Side-chain changes in a minibinder against a Sulfolobaceae enzyme

The target is 7,8-dihydro-8-oxoguanine triphosphatase from Sulfolobaceae, possibly a single domain of it: MRFMETCLGVVKRGDFFLFIRKLRGIGTGYINSAGGKLRDTETPRECVERELYEELGIRVLSSERVGKIEFLYGQEKYLMHVYLVTEFEGIPRASEEGIPMWLKEPPYEEMWQDDKIWLPKVLAGEKVDCKFYFSSDWKEFFGGECKSLTEFT

The starting binder has 67 residues: HMEILRLYKEIEKIIERPPEEAFESAKEFIKTSDSSDMLSSLVMQFVLALPEEKDFSKELFEMLDAK

In silico complex, binder last:
């Protein structure tokens, strides 16, 4: 069974978190953090740095791994690596791919259904190891579980 | 969403100005804009562009809260 690895960068400045309203591609209309597929030679941290630069034009200066999230959908499986970005350079740019949004609270009703389970933990300073289940077309959420960790091993 | 893209381009031009001029323009932008969820996101763009040591962000957020 082939599975995919992805990365996600949760960007923080002060009381605000950076999100993107997707205008193109998978998840159009939803609000997400920046991220994407790992390239063959990338570490998850390098993936976050590249995706933030490509999608928003910001350069990551400091980040910390805060999550490992496994998704099972139909017969498929993928792993998402989550980083909290606390230092960066540049000002996020809007494009036809997405609109940056600085928000104090995640807009969970406009986000994927798993986000309301794990993201509050990460924003509260926890590290998470989670598994979530979806239908093969991603339209139904079947729930999941998260463990809080003190650190990754 | 095209209107929001236009606002981001407008802000990008403003923040290229010297800090004092950008700050005055940011205040006018807030004063003349309708209140919305996106307004705070746009204000944050100004905050990121302005020098932190001058307390510009505090005044901008106070204006936003007053709307």
């Amino acid at each position: 069974m082939r599975f995919m690895e992805t990365c996600l960068g949760v960007v923080k400045r002060g009381d605000f978190f950076l999100f993107i309203r997707k205008l193109r591609g998978i998840g159009t209309g939803y609000i997400n953090s920046a991220g994407g597929k790992l390239r063959d030679t990338e570490t998850p941290r390098e993936c976050v740095e590249r995706e933030l630069y490509e999608e928003l034009g910001i350069r990551v200066l400091s980040s910390e791994r805060v999550g490992k999230i496994e998704f099972l959908y139909g017969q498929e499986k993928y792993l998402m690596h989550v980083y909290l970005v606390t230092e960066f350079e540049g000002i996020p740019r809007a494009s036809e791919e997405g609109i940056p949004m600085w928000l104090k609270e995640p807009p969970y009703e406009e986000m994927w259904q798993d986000d309301k389970i794990w993201l509050p933990k990460v924003l509260a300073g926890e590290k998470v190891d989670c598994k979530f289940y979806f239908s093969s077309d991603w339209k139904e959420f079947f729930g999941g579980e998260c463990k809080s960790l003190t650190e990754f091993t | 969403h095209m209107e929001i893209l236009r606002l981001y381009k407008e802000i990008e031009k403003i923040i290229e100005r010297p800090p004092e001029e950008a700050f005055e323009s940011a205040k006018e932008f807030i004063k003349t804009s309708d209140s919305s969820d996106m307004l705070s996101s746009l204000v944050m763009q100004f905050v990121l562009a302005l020098p932190e040591e001058k307390d510009f962000s505090k005044e901008l957020f106070e204006m936003l809260d007053a709307k």

The site combines target strands, carrying F16, F88 and I99 through W102, with a loop around I91 to A94. Binder helix 1 lays I4, L5 and Y8 against target I99. Helix 3 surrounds target W102 with S41, M44, Q45 and L48, while F61 on helix 4 meets target F16.

All structures and binding effects here are computed, and none is a laboratory measurement. Each round changes the best binder so far, called the incumbent.

Round 1: what happens with Y to I at position 8 and Q to V at position 45? Result: the variant is far less likely to bind, by the model. Y8 hydrogen-bonds to the target's P100 backbone, and Q45 to its P92 backbone and W102. Neither replacement side chain can make such bonds, but the variant cannot be placed reliably, so the cause is uncertain.

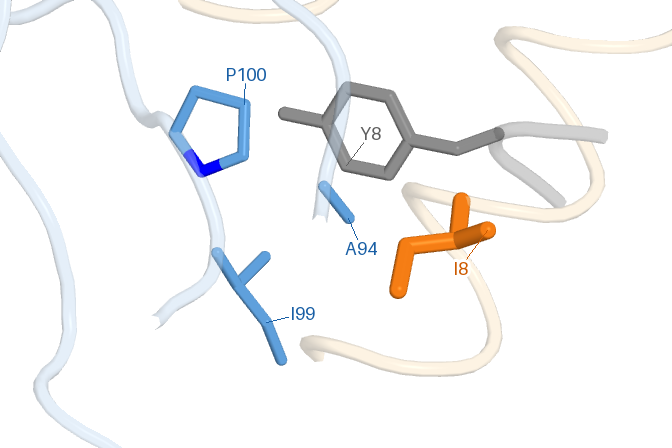
Y to I at position 8 near target A94, I99 and P100, with the old side chain gray, the new orange and target residues blue. Dashes in these pictures mark polar contacts in a single prediction; a bond that most other predictions lack is treated as absent in the text.

Round 2: what about Y to P at position 8 and A to M at position 49? Result: the pair is far inferior by the score. A49 only grazes target I91, whereas Y8 rests on target A94, I99 and P100. No dependable complex emerges; proline removes the ring and may disrupt helix 1.

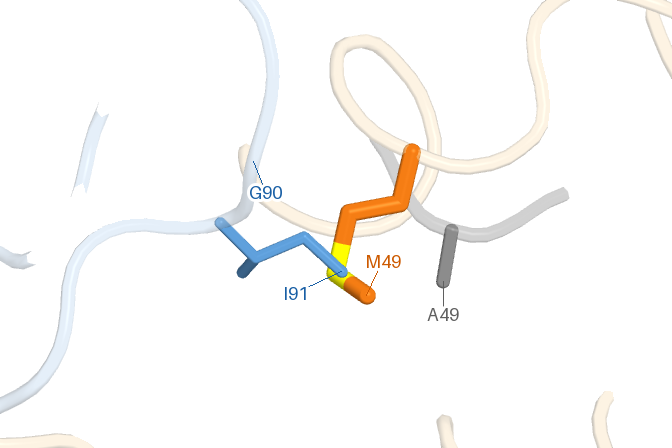
A to M at position 49, overlaid on the earlier pose beside target G90 and I91.

Round 3: how do S to T at position 41 and Q to L at position 45 fare? Result: they are expected to enhance affinity greatly, and this becomes the incumbent. T41 keeps serine's hydrogen bond to the target's W102 backbone and its contact with target M101. L45 gives up glutamine's bonds and hardly reaches the target. Meanwhile, binder Y8 moves its backbone bond from target P100 to P92. Threonine's extra methyl may improve the fit, though the contacts do not explain so large a gain.

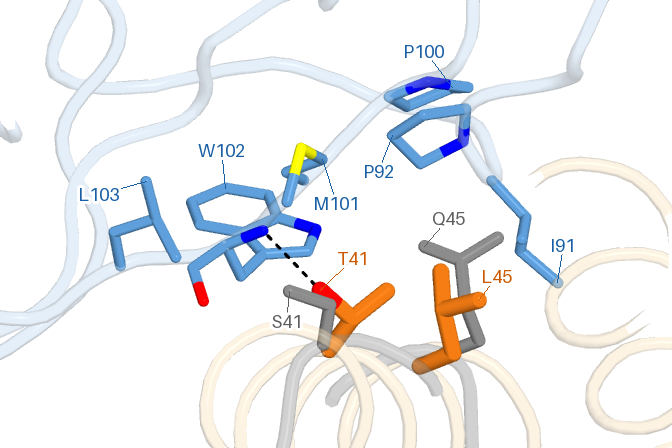
S to T at position 41 and Q to L at position 45, with target I91, P92, M101 and W102.

Round 4: what follows from T to V at position 41 and L to T at position 48? Result: binding becomes far less likely, by the model. Valine has threonine's shape without the hydroxyl that bonds to target W102, and T48 offers less hydrophobic surface for target F88 and W102. Either could matter, as the variant has no trustworthy placement.

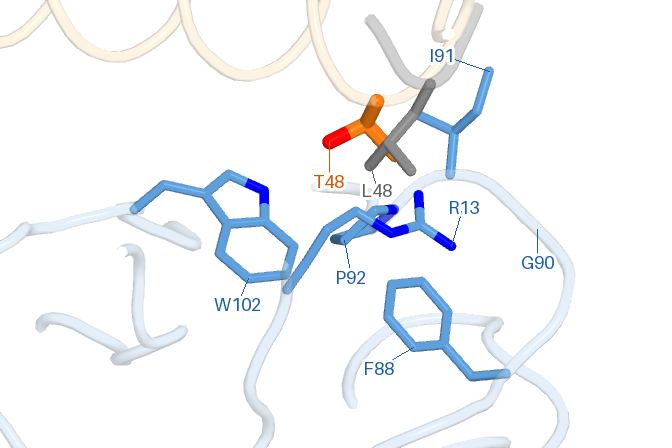
L to T at position 48, near target F88 and W102.

Round 5: how about S to L at position 40 and L to M at position 48? Result: the score is about level, and the incumbent stays. L40 trades a backbone bond with target W102 for wider contact, reaching target L103 and K104. M48 adds target I91 and P92. Contacts lost at binder I4 and D37 may offset these additions.

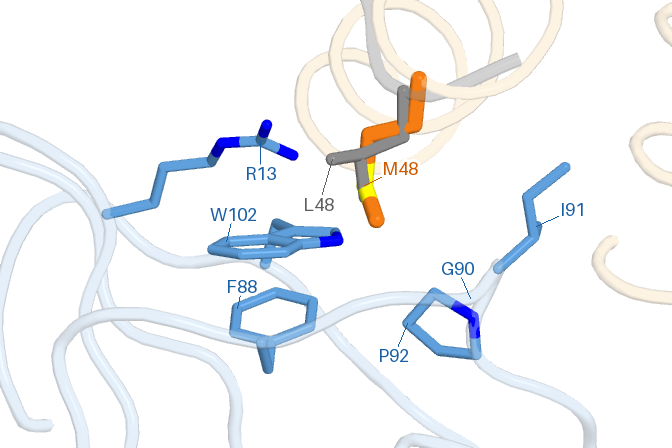
L to M at position 48, among target F88, I91, P92 and W102.

Round 6: what do D to A at position 37 and L to Q at position 45 do? Result: the variant is superior by the score and takes over as incumbent. Alanine gives up most contact with target M101 and L103 but removes a negative charge near target E110. Q45 regains its bonds to target P92 and W102. Both reduced repulsion and restored bonding plausibly contribute.

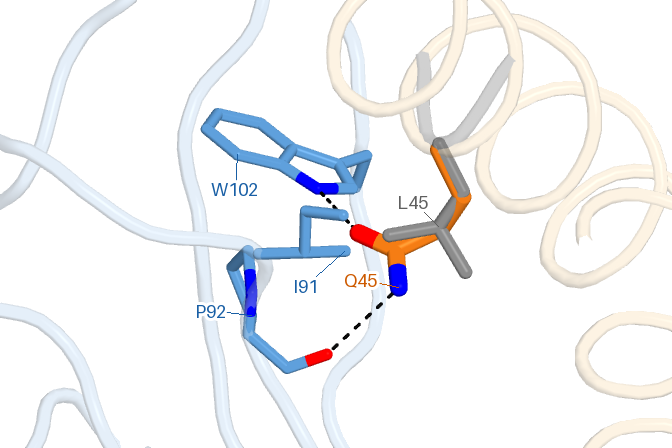
L to Q at position 45, beside target I91, P92 and W102.

Round 7: what comes of A to P at position 49 and F to E at position 61? Result: they are expected to reduce affinity sharply. P49 leans on target I91 but may strain helix 3. E61 loses the ring's contact with target F16, a hydrophobic partner poorly suited to a carboxylate.

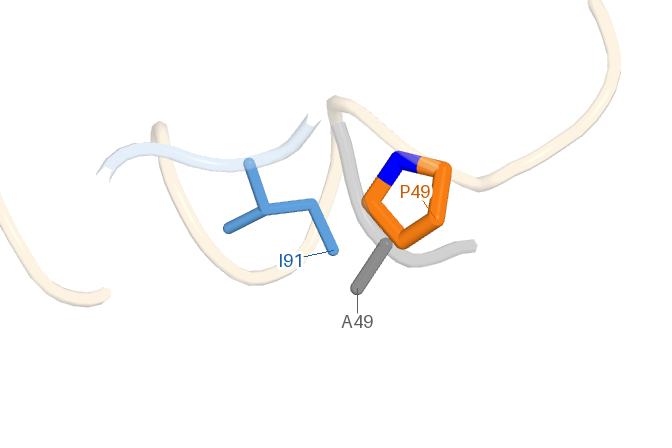
A to P at position 49, next to target I91.

Round 8: what about I to E at position 4 and Y to F at position 8? Result: this design is more likely to bind, by the model, and both changes carry forward. Position 4 leaves target I99 to form a salt bridge with target R21 and touch M101. F8 sheds tyrosine's hydrogen bonds, yet keeps target A94, I99 and P100 and adds R93. The ring seems to matter more than the hydroxyl.

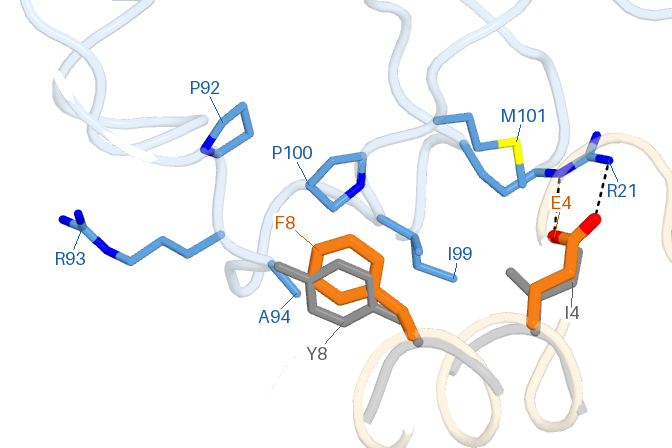
I to E at position 4 and Y to F at position 8, with target R21, R93, A94 and I99 through M101.

Round 9: how do H to F at position 1 and L to F at position 50 compare? Result: expected affinity hardly moves, so neither is kept. F1 adds target L23 to histidine's contacts with target R21 and G29. Position 50, also in a loop, makes no lasting contact either way.

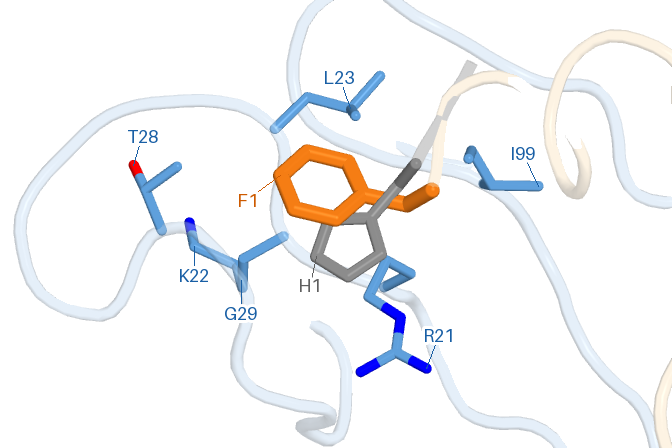
H to F at position 1, near target R21, L23 and G29.

Round 10: what happens with E to F at position 4 and T to L at position 41? Result: by the score, the variant is far inferior. F4 touches target R21 but cannot pair with its charge. L41 loses the backbone bond to target W102, as does binder S40, suggesting that leucine fits poorly against this strand.

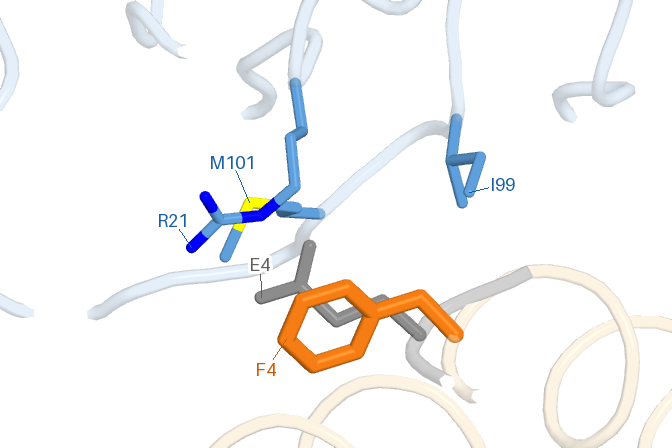
E to F at position 4, beside target R21, I99 and M101.

Round 11: and H to D at position 1 with T to E at position 41? Result: a large reduction in affinity is expected. D1 loses target G29 and only skims R21. E41 bonds to the target backbone at M101 and W102, but binder M38, S40 and Q45 all lose interactions there. A hydrogen bond may not compensate for a long, charged side chain.

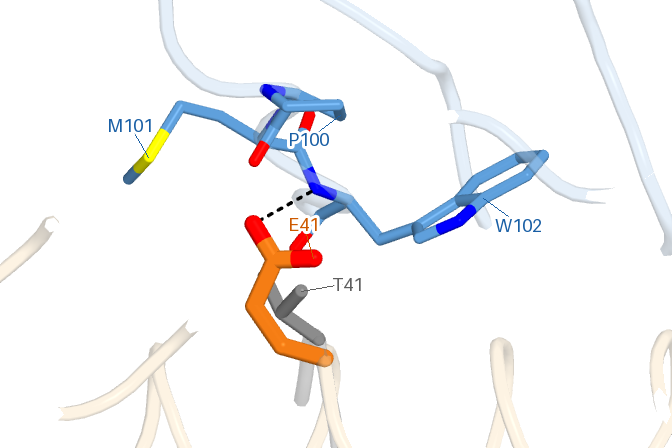
T to E at position 41, against target P100, M101 and W102.

Round 12: what follows from F to W at position 8 and T to I at position 41? Result: the model makes binding far less likely. W8 meets the same target residues as F8. I41 still touches target M101, but positions 40 and 41 both lose their bonds to target W102. That suggests trouble at 41, without clearing the bulkier W8.

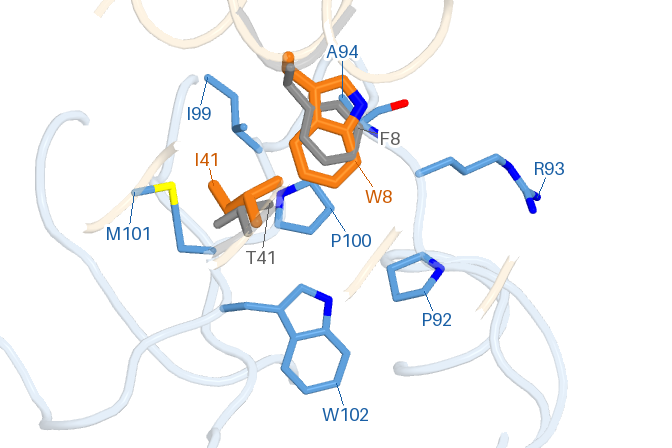
F to W at position 8 and T to I at position 41, with target R93, A94 and I99 through W102.

Round 13: how about I to T at position 15 and L to I at position 48? Result: the variant is about as likely to bind, by the model, and is set aside. Position 15 loses only a marginal contact with target I91. I48 retains target F88 and W102 and adds I91 and P92, apparently filling leucine's role.

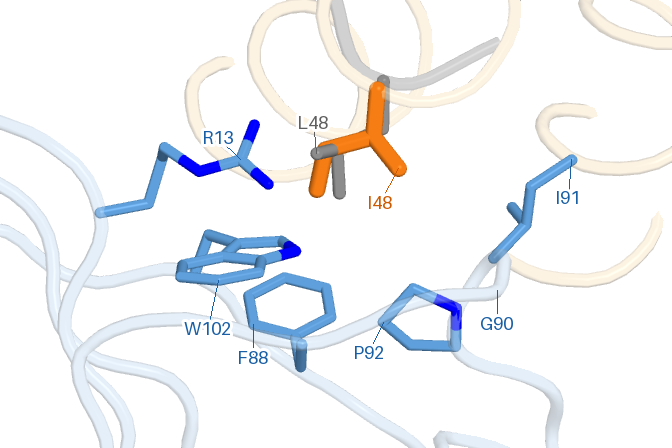
L to I at position 48, among target F88, I91, P92 and W102.

Round 14: what do E to I at position 4 and A to E at position 37 do? Result: they are expected to reduce affinity greatly. I4 returns to target I99, and E37 takes over the salt bridge with target R21. The bridge's location may matter, or an acid may be unwelcome at 37, where aspartate sits close to target E110.

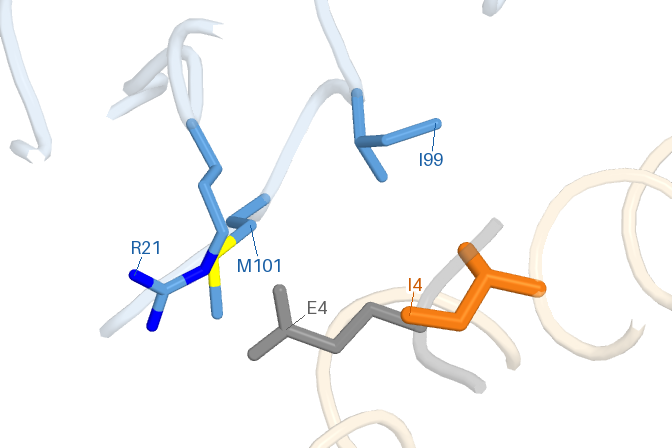
E to I at position 4, near target R21, I99 and M101.

Round 15: what comes of E to W at position 4 and F to Y at position 61? Result: the pair is inferior by the score. W4 keeps target M101 but forfeits the salt bridge, while the more polar Y61 only brushes target F16. Either loss could account for the drop.

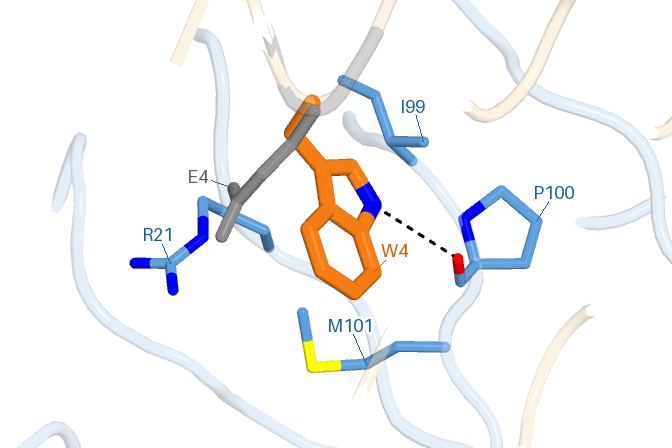
E to W at position 4, beside target R21 and M101.

Round 16: how do H to M at position 1 and A to K at position 37 fare? Result: they roughly tie by the score, leaving the incumbent in place. M1 adds target L23. K37 reaches more of the target than alanine and forms a salt bridge with its E110, but nearness to the positive target R21 may cancel the benefit.

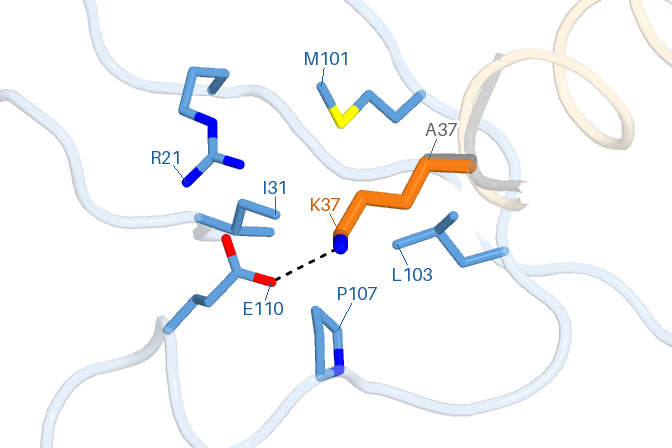
A to K at position 37, with target R21, M101, L103 and E110.

Round 17: what about L to P at position 5 and L to V at position 48? Result: expected affinity is essentially unchanged, and the incumbent stays. P5 preserves contact with target I99, perhaps because a helix tolerates proline near its start. V48 holds target F88 and exchanges W102 for I91.

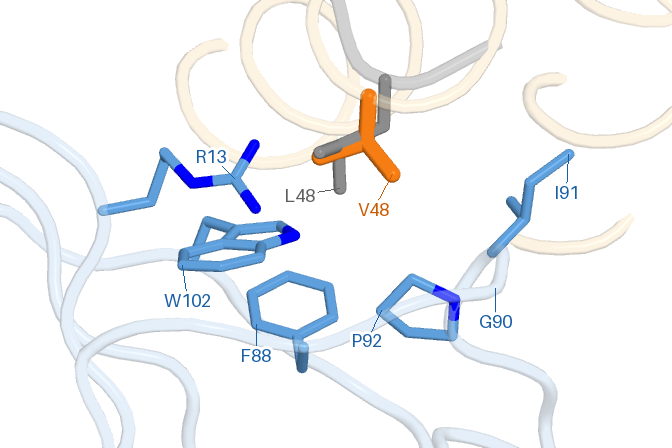
L to V at position 48, near target F88, I91 and W102.

The best design comes from round 8 and is far more likely to bind than the start, by the model: HMEELRLFKEIEKIIERPPEEAFESAKEFIKTSDSSAMLSTLVMQFVLALPEEKDFSKELFEMLDAK

It carries I to E at position 4, Y to F at position 8, D to A at position 37 and S to T at position 41.

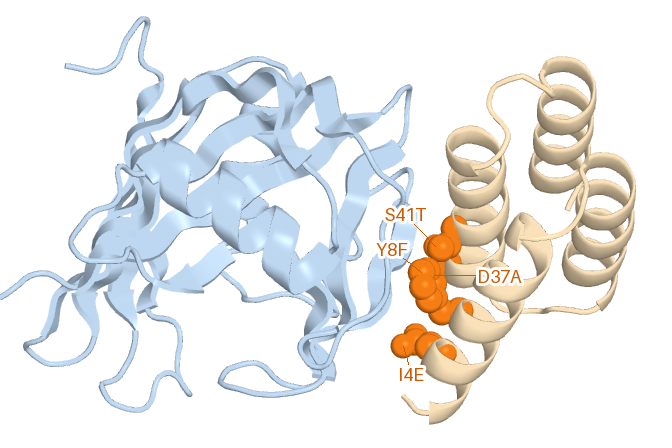
The final complex, with the target pale blue, the binder pale orange and side chains that differ from the start as orange spheres.

Because changes come in pairs, the preferences of single positions are inferences. The predictions favor a compact hydroxyl side chain, threonine, at binder position 41 to bond with the target's W102 backbone alongside S40, and glutamine at 45 to link target P92 and W102. On helix 1, they favor glutamate at 4 facing target R21 and phenylalanine at 8 over target R93, A94, I99 and P100. Hydrophobic binder residues complete the interface: M38 on target M101, M44 and F61 on target F16, and L48 on target F88 and W102, where methionine, isoleucine and valine also appear acceptable.

Binder position 37 seems to accept alanine or lysine better than an acid. The predictions also argue against larger or purely hydrophobic side chains at 41, giving up the salt bridge at 4, removing the ring at 8, proline at 49, and more polar replacements at 48 or 61.